The target was a rhodanese domain protein from Sandaracinus amylolyticus, or possibly one domain of it.

Target sequence: MRNASIALVLAALVGCGGSSSSTTTTETAETTSSGSEAQPSFAQITVDEVATAISAADGRVAVFDANSRETYDQNHVPGATWVDYDAVTAEQLPADRSTQLVFYCANEQCSASHVAAETASGLGYTNVAVMGAGIQGWIAAGKPVEGAGAPAAE

The binder was a minibinder of 74 residues.

Starting sequence: QRYRDRRYYAEELARYFRNNFQYEYDMIFKDYGMSPEEFYDIIRRGGERELEEYLGDRSRIIYRNLREYLRRLE

The site on the target combined helix residues (E70, T71, S111, A112, V115 and Q136) with loop residues (A66, N67, S68, Y85, A106, N107, Q109 and C110). The starting binder met it mainly through residues 18 to 26, which ran from the end of helix 1 into helix 2, and through R58 and I61 on helix 5. Every structure and effect on binding described here came from a computer prediction, and none was measured. Each mutant was compared with the parent sequence, meaning the best design up to that point.

## Mutant 1: R58K

Once R58K was made, the predicted interaction with the target stayed about the same. The binder's R58, on helix 5, had hydrogen-bonded to the target's S111 and to the backbone of its Q109, and lysine did likewise. Arginine and lysine are long, positively charged donors, which probably made them interchangeable here. The mutation was not kept.

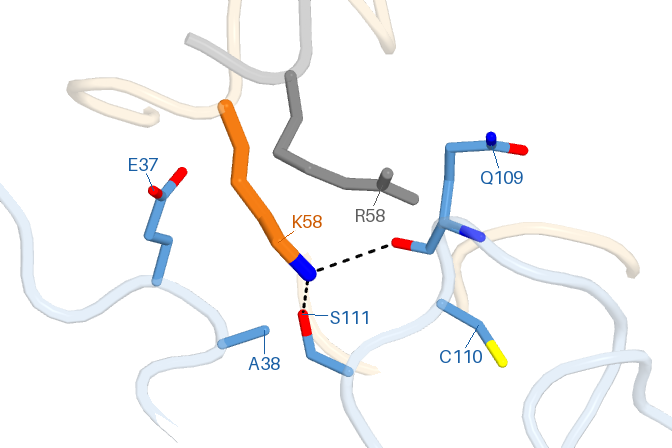
R58K is shown near the target's Q109, C110 and S111, with the old side chain gray, the new one orange and target residues blue, as in all the close-ups. The close-ups each come from a single predicted structure, whose polar contacts are dashed; the text counts only contacts that most of the models share.

## Mutant 2: N20S

The N20S mutant's engagement with the target likely faded. The binder's N20, on helix 1, had hydrogen-bonded to the target's N107 and Q136. The mutant could not be placed reliably on the target, so its contacts were unknown, but serine may have been too short to bridge those partners. N20 stayed.

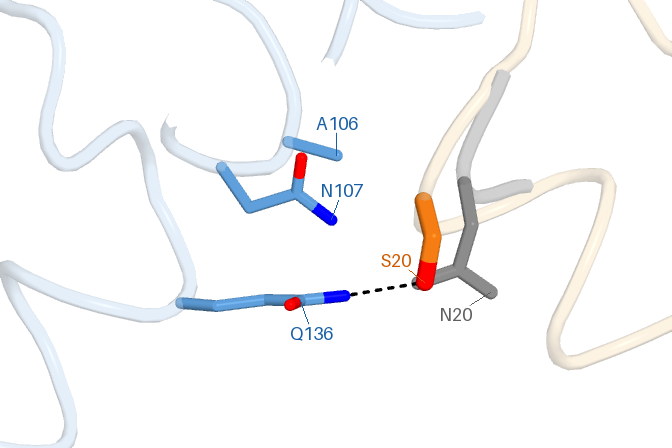
N20S is shown with the target's A106, N107 and Q136.

## Mutant 3: F21Y and Q22I

The predicted binding call for F21Y with Q22I was a gain. In the binder's loop, Y21 rested against the target's Q109 as F21 had. At the start of helix 2, I22 gave up the hydrogen bond from Q22 to the backbone of the target's S68, but still packed against the target's S68 and Y85. A branched hydrocarbon may have suited that aromatic neighbor better than an amide, although the credit could not be divided between the mutations. Both entered the parent sequence.

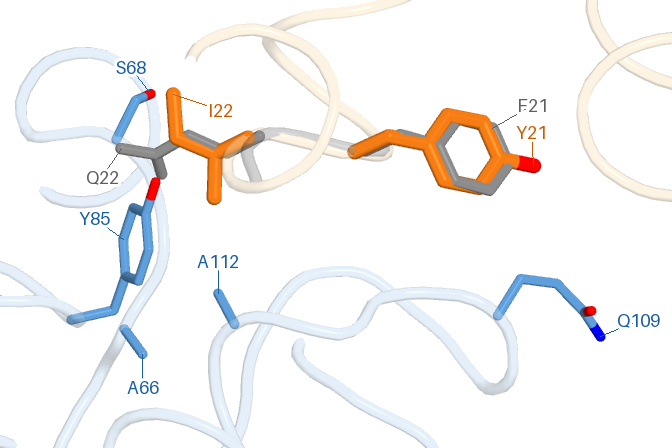
F21Y and Q22I are shown by the target's S68, Y85 and Q109, with the old binder laid onto the new pose.

## Mutant 4: R15K and D26Q

Together, R15K and D26Q were expected to weaken the complex greatly. The binder's R15, on helix 1, had only grazed the target's E70. Its D26, on helix 2, had packed against and hydrogen-bonded to the target's Y85, while sitting near the like charge of the target's D86. Glutamine removed that charge, yet no dependable pose emerged. Disturbing the Y85 contact may have been costly, but R15K could also have been responsible. Neither was kept.

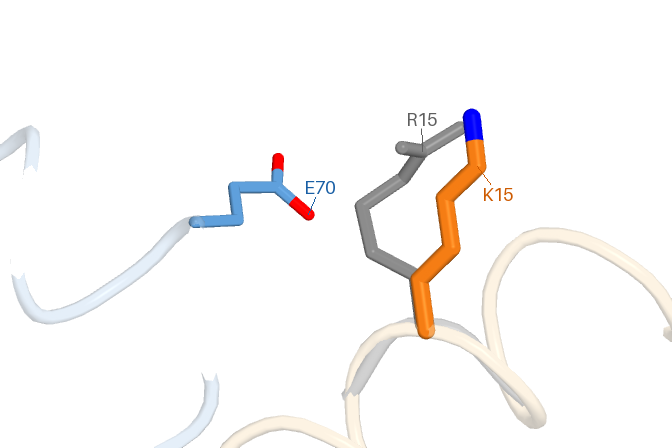
R15K is shown near the target's E70, overlaid on the parent's pose.

## Mutant 5: Y32V

For Y32V, the computed call was no real difference. This position on the binder's helix 2 made no lasting target contact as tyrosine or valine, which probably explained why losing a large ring mattered so little. The parent sequence was unchanged.

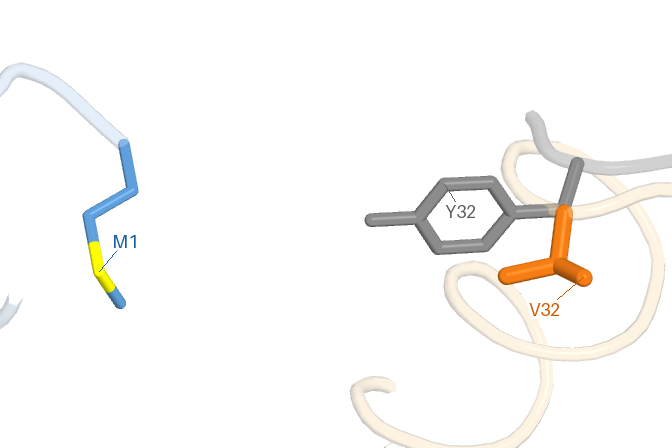
Y32V is shown with the target's M1.

## Mutant 6: N19F

Once N19F was made, the modelled interaction was undermined. The binder's N19, on helix 1, had hydrogen-bonded to the target's T71, whereas phenylalanine merely lay against it. The ring could not offer the threonine a hydrogen bond, and its packing apparently did not make up the loss. N19 was retained.

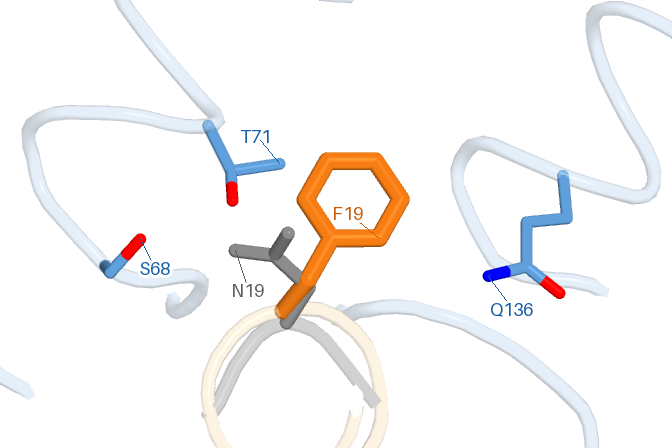
N19F is shown with the target's S68, T71 and Q136.

## Mutant 7: E24Y and N65H

With E24Y and N65H, engagement with the target likely faded sharply. The binder's E24, on helix 2, had hydrogen-bonded to the target's S111, while N65, on helix 5, had no stable target contact. The mutant's position on the target was uncertain. Replacing a flexible carboxylate with a bulky ring was the more obvious suspect, but this pair could not establish that. Both were dropped.

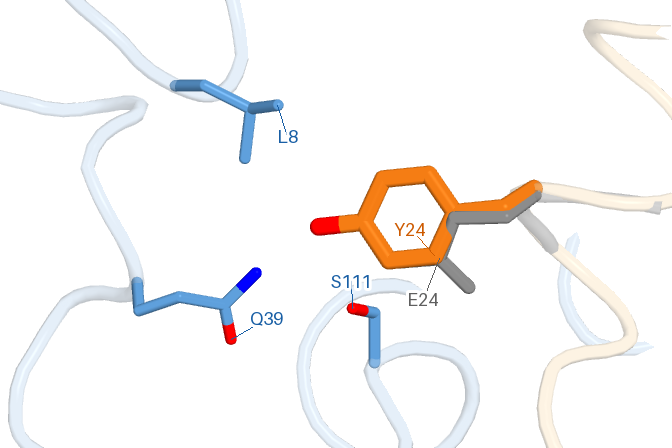
E24Y is shown with the target's L8, Q39 and S111, overlaid on the parent's pose.

## Mutant 8: E24S

The predicted binding call for E24S was a large loss. Again no reliable pose was found, and this time position 24 had changed alone. Serine is small, so bulk could not be the whole explanation at this position. The results with serine and tyrosine were consistent with a need for glutamate's reach and charge to hold the hydrogen bond to the target's S111. E24 stayed.

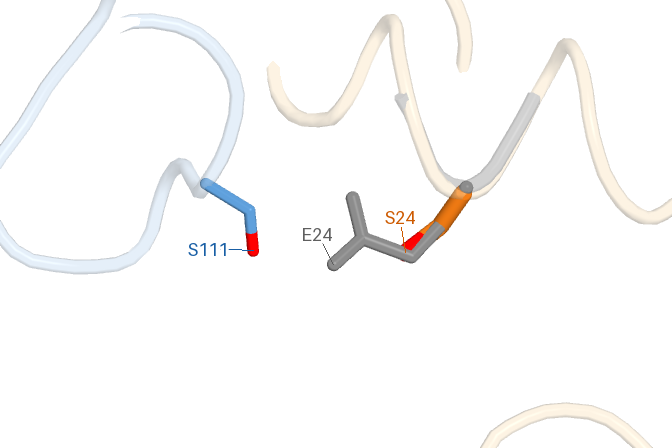
E24S is shown near the target's S111, overlaid on the parent's pose.

## Mutant 9: Y23F and N65G

Y23F and N65G were expected to leave the complex much weaker. The binder's Y23, on helix 2, had packed against the target's Y85, S111 and V115, while N65 had no regular partner on the target. The mutant had no trustworthy pose. Phenylalanine lacks tyrosine's hydroxyl, though no hydrogen bond to the target had been seen from that group, and glycine can loosen a helix. Either might have mattered, and neither was carried forward.

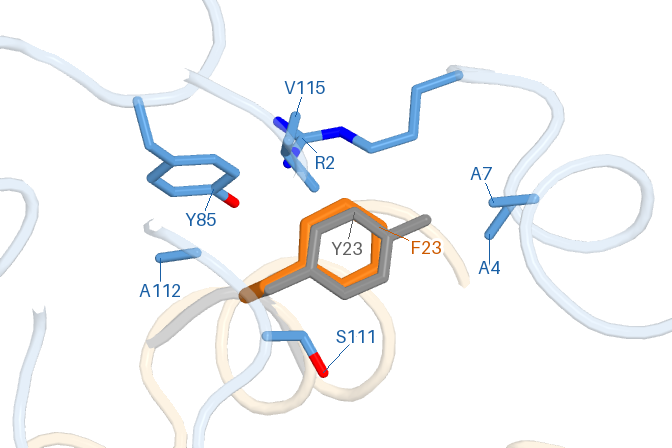
Y23F is shown with the target's Y85, S111, A112 and V115, overlaid on the parent's pose.

## Mutant 10: R58K

For R58K, now made alongside Y21 and I22, the computed call was much better. Lysine again preserved the hydrogen bonds to the target's S111 and Q109 backbone. Elsewhere, the binder's Y23 gained packing against the target's A112, and its D26 no longer sat close to the target's D86.

The slimmer side chain may have let the binder settle into a better fit. Since the same mutation had been neutral in mutant 1, its predicted benefit seemed to depend on the surrounding sequence. K58 joined the parent sequence.

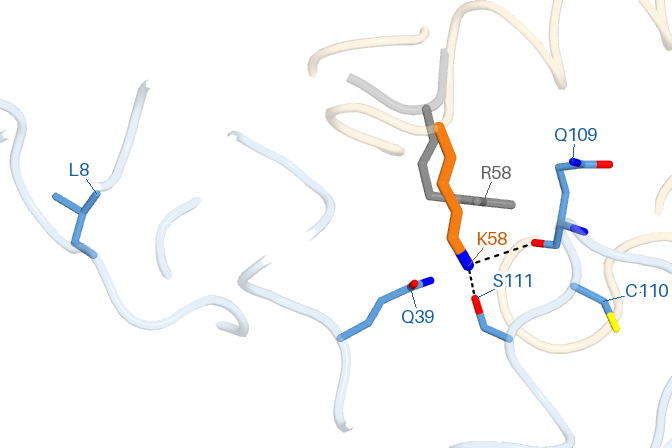
R58K is shown with the target's Q109, C110 and S111.

## Mutant 11: I42L

Once I42L was made, the predicted interaction was essentially preserved. This position on the binder's helix 3 had no persistent target contact before or after, and the swap exchanged similar hydrophobic side chains. I42 remained.

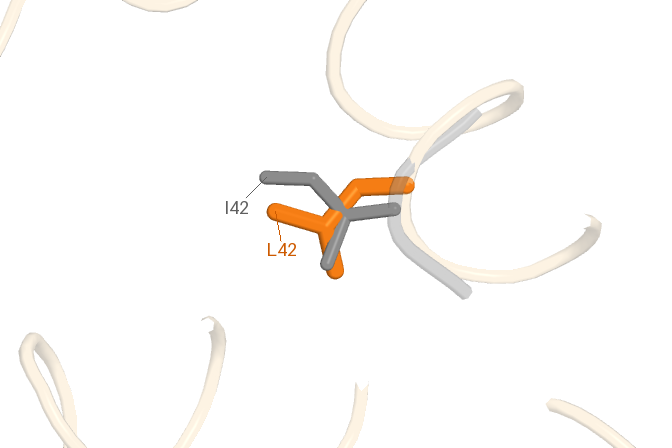
I42L is shown with no target residue close enough to draw.

## Mutant 12: N65Q

The N65Q mutant's engagement with the target likely intensified. The binder's N65 had made no steady contact, and the longer glutamine only brushed the target's N107. The clearer changes lay elsewhere: the binder's Y21 now packed against and hydrogen-bonded to N107, and its N19 gained a backbone hydrogen bond to the target's T71. The benefit was therefore probably indirect, perhaps through better positioning of these residues. Q65 was carried forward.

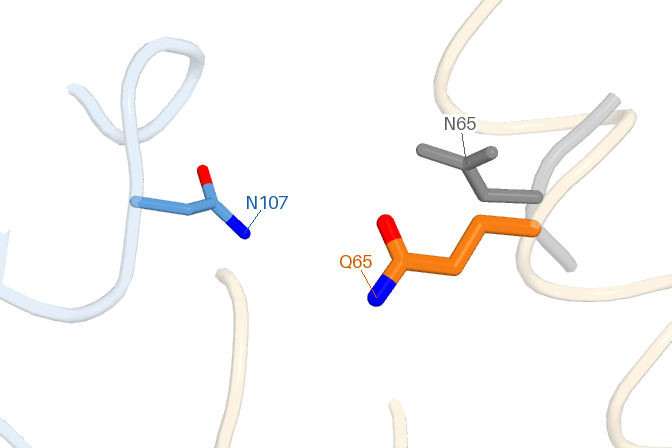
N65Q is shown with the target's N107.

## Mutant 13: I22Y and I61N

The predicted binding call for I22Y with I61N was a heavy loss. The binder's Y22 packed against the target's N67, S68 and Y85, as I22 had in the parent. On helix 5, however, N61 scarcely reached the target's Q109, against which I61 had packed. The binder's N19 also lost its hydrogen bonds to the target's S68 and E70 and its backbone bond to T71. A larger ring at 22, poorer packing at 61, or both may have shifted the binder. The isoleucines stayed.

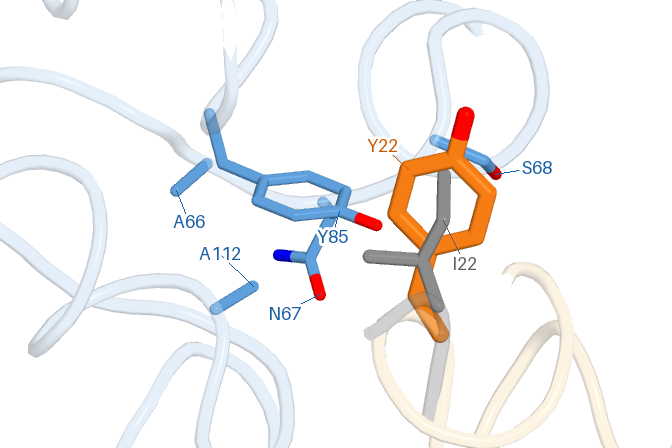
I22Y is shown with the target's N67, S68 and Y85.

## Mutant 14: R7E and D57E

R7E and D57E were expected to leave the complex about as it was. Neither position, on the binder's helix 1 and in a loop respectively, held a contact with the target before or after. That probably explained why even a charge reversal was tolerated. Neither mutation was adopted.

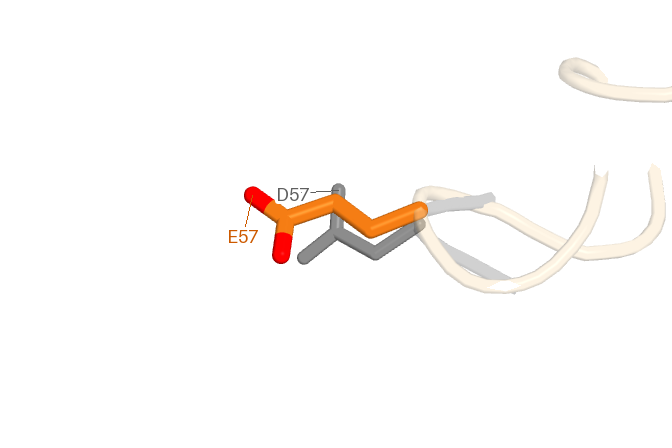
D57E is shown with no target residue near enough to draw.

## Mutant 15: N20H and Y21H

For N20H with Y21H, the computed call was far worse. In the parent, the binder's N20 hydrogen-bonded to the target's Q136, while Y21 hydrogen-bonded to the target's N107 and packed against N107, Q109 and C110. The mutant could not be positioned with confidence. Histidine is bulkier than asparagine and shorter than tyrosine, so it may have fitted neither role, though the separate effects were unknown. Both were discarded.

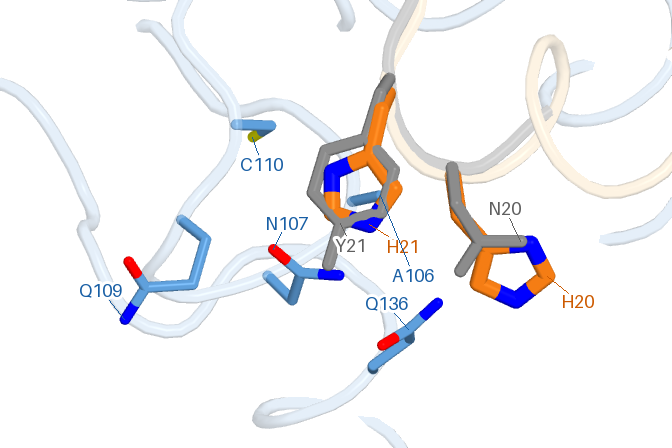
N20H and Y21H are shown with the target's N107, Q109, C110 and Q136, overlaid on the parent's pose.

## Mutant 16: Y23M

Once Y23M was made, the modelled interaction was severely undermined. Methionine packed against the same target residues as tyrosine: Y85, S111, A112 and V115. Yet the binder's N19 lost its hydrogen bond to the target's E70 and its backbone bond to T71, and Y21 lost its bond to the target's N107. Tyrosine's particular shape may have held those neighbors in register, with its hydroxyl possibly contributing, given mutant 9. Y23 was kept.

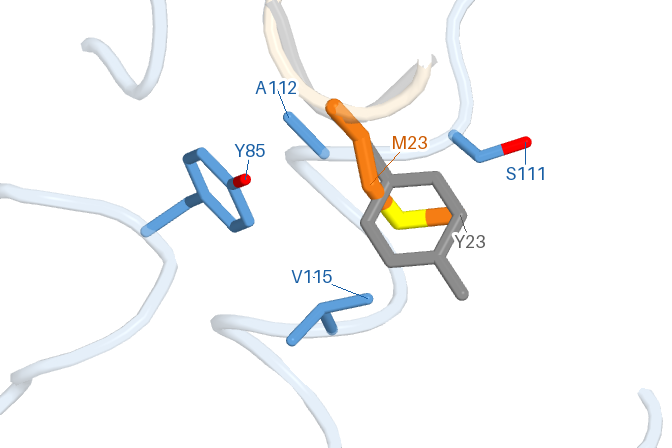
Y23M is shown with the target's Y85, S111, A112 and V115.

## The final design

The best design overall was mutant 12, which carried F21Y, Q22I, R58K and N65Q. It was predicted to bind far better than the starting design, and its interface was modelled with confidence.

Final sequence: QRYRDRRYYAEELARYFRNNYIYEYDMIFKDYGMSPEEFYDIIRRGGERELEEYLGDKSRIIYRQLREYLRRLE

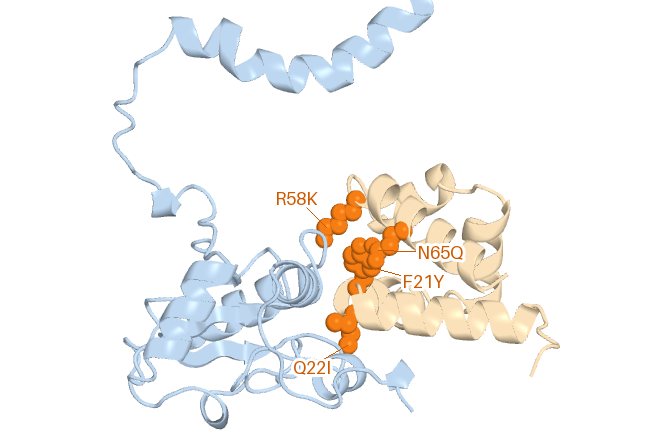
The whole final complex is shown with the target pale blue, the binder pale orange and the side chains that differ from the start as orange spheres.

The predictions favored a binder whose residues 19 to 26 combined hydrogen bonding with close packing. They preferred amides at 19, facing the target's S68, E70 and T71, and at 20, facing Q136. They favored tyrosine at 21 against the target's N107, Q109 and C110, together with isoleucine at 22 against N67, S68 and Y85. Tyrosine at 23 covered the target's Y85, S111, A112 and V115, and glutamate at 24 reached S111.

On helix 5, the predictions favored lysine at 58 for the target's Q109 backbone and S111, at least once Y21 and I22 were present, and glutamine at 65. The binder's R15 ended in a salt bridge with the target's E70, its D26 lay against Y85 and its I61 against Q109. These seemed worth keeping, though none was tested alone.

The predictions argued against phenylalanine at 19, serine at 20 or 24, and methionine at 23, while the changes tried away from the interface, at 7, 32, 42 and 57, offered no clear gain.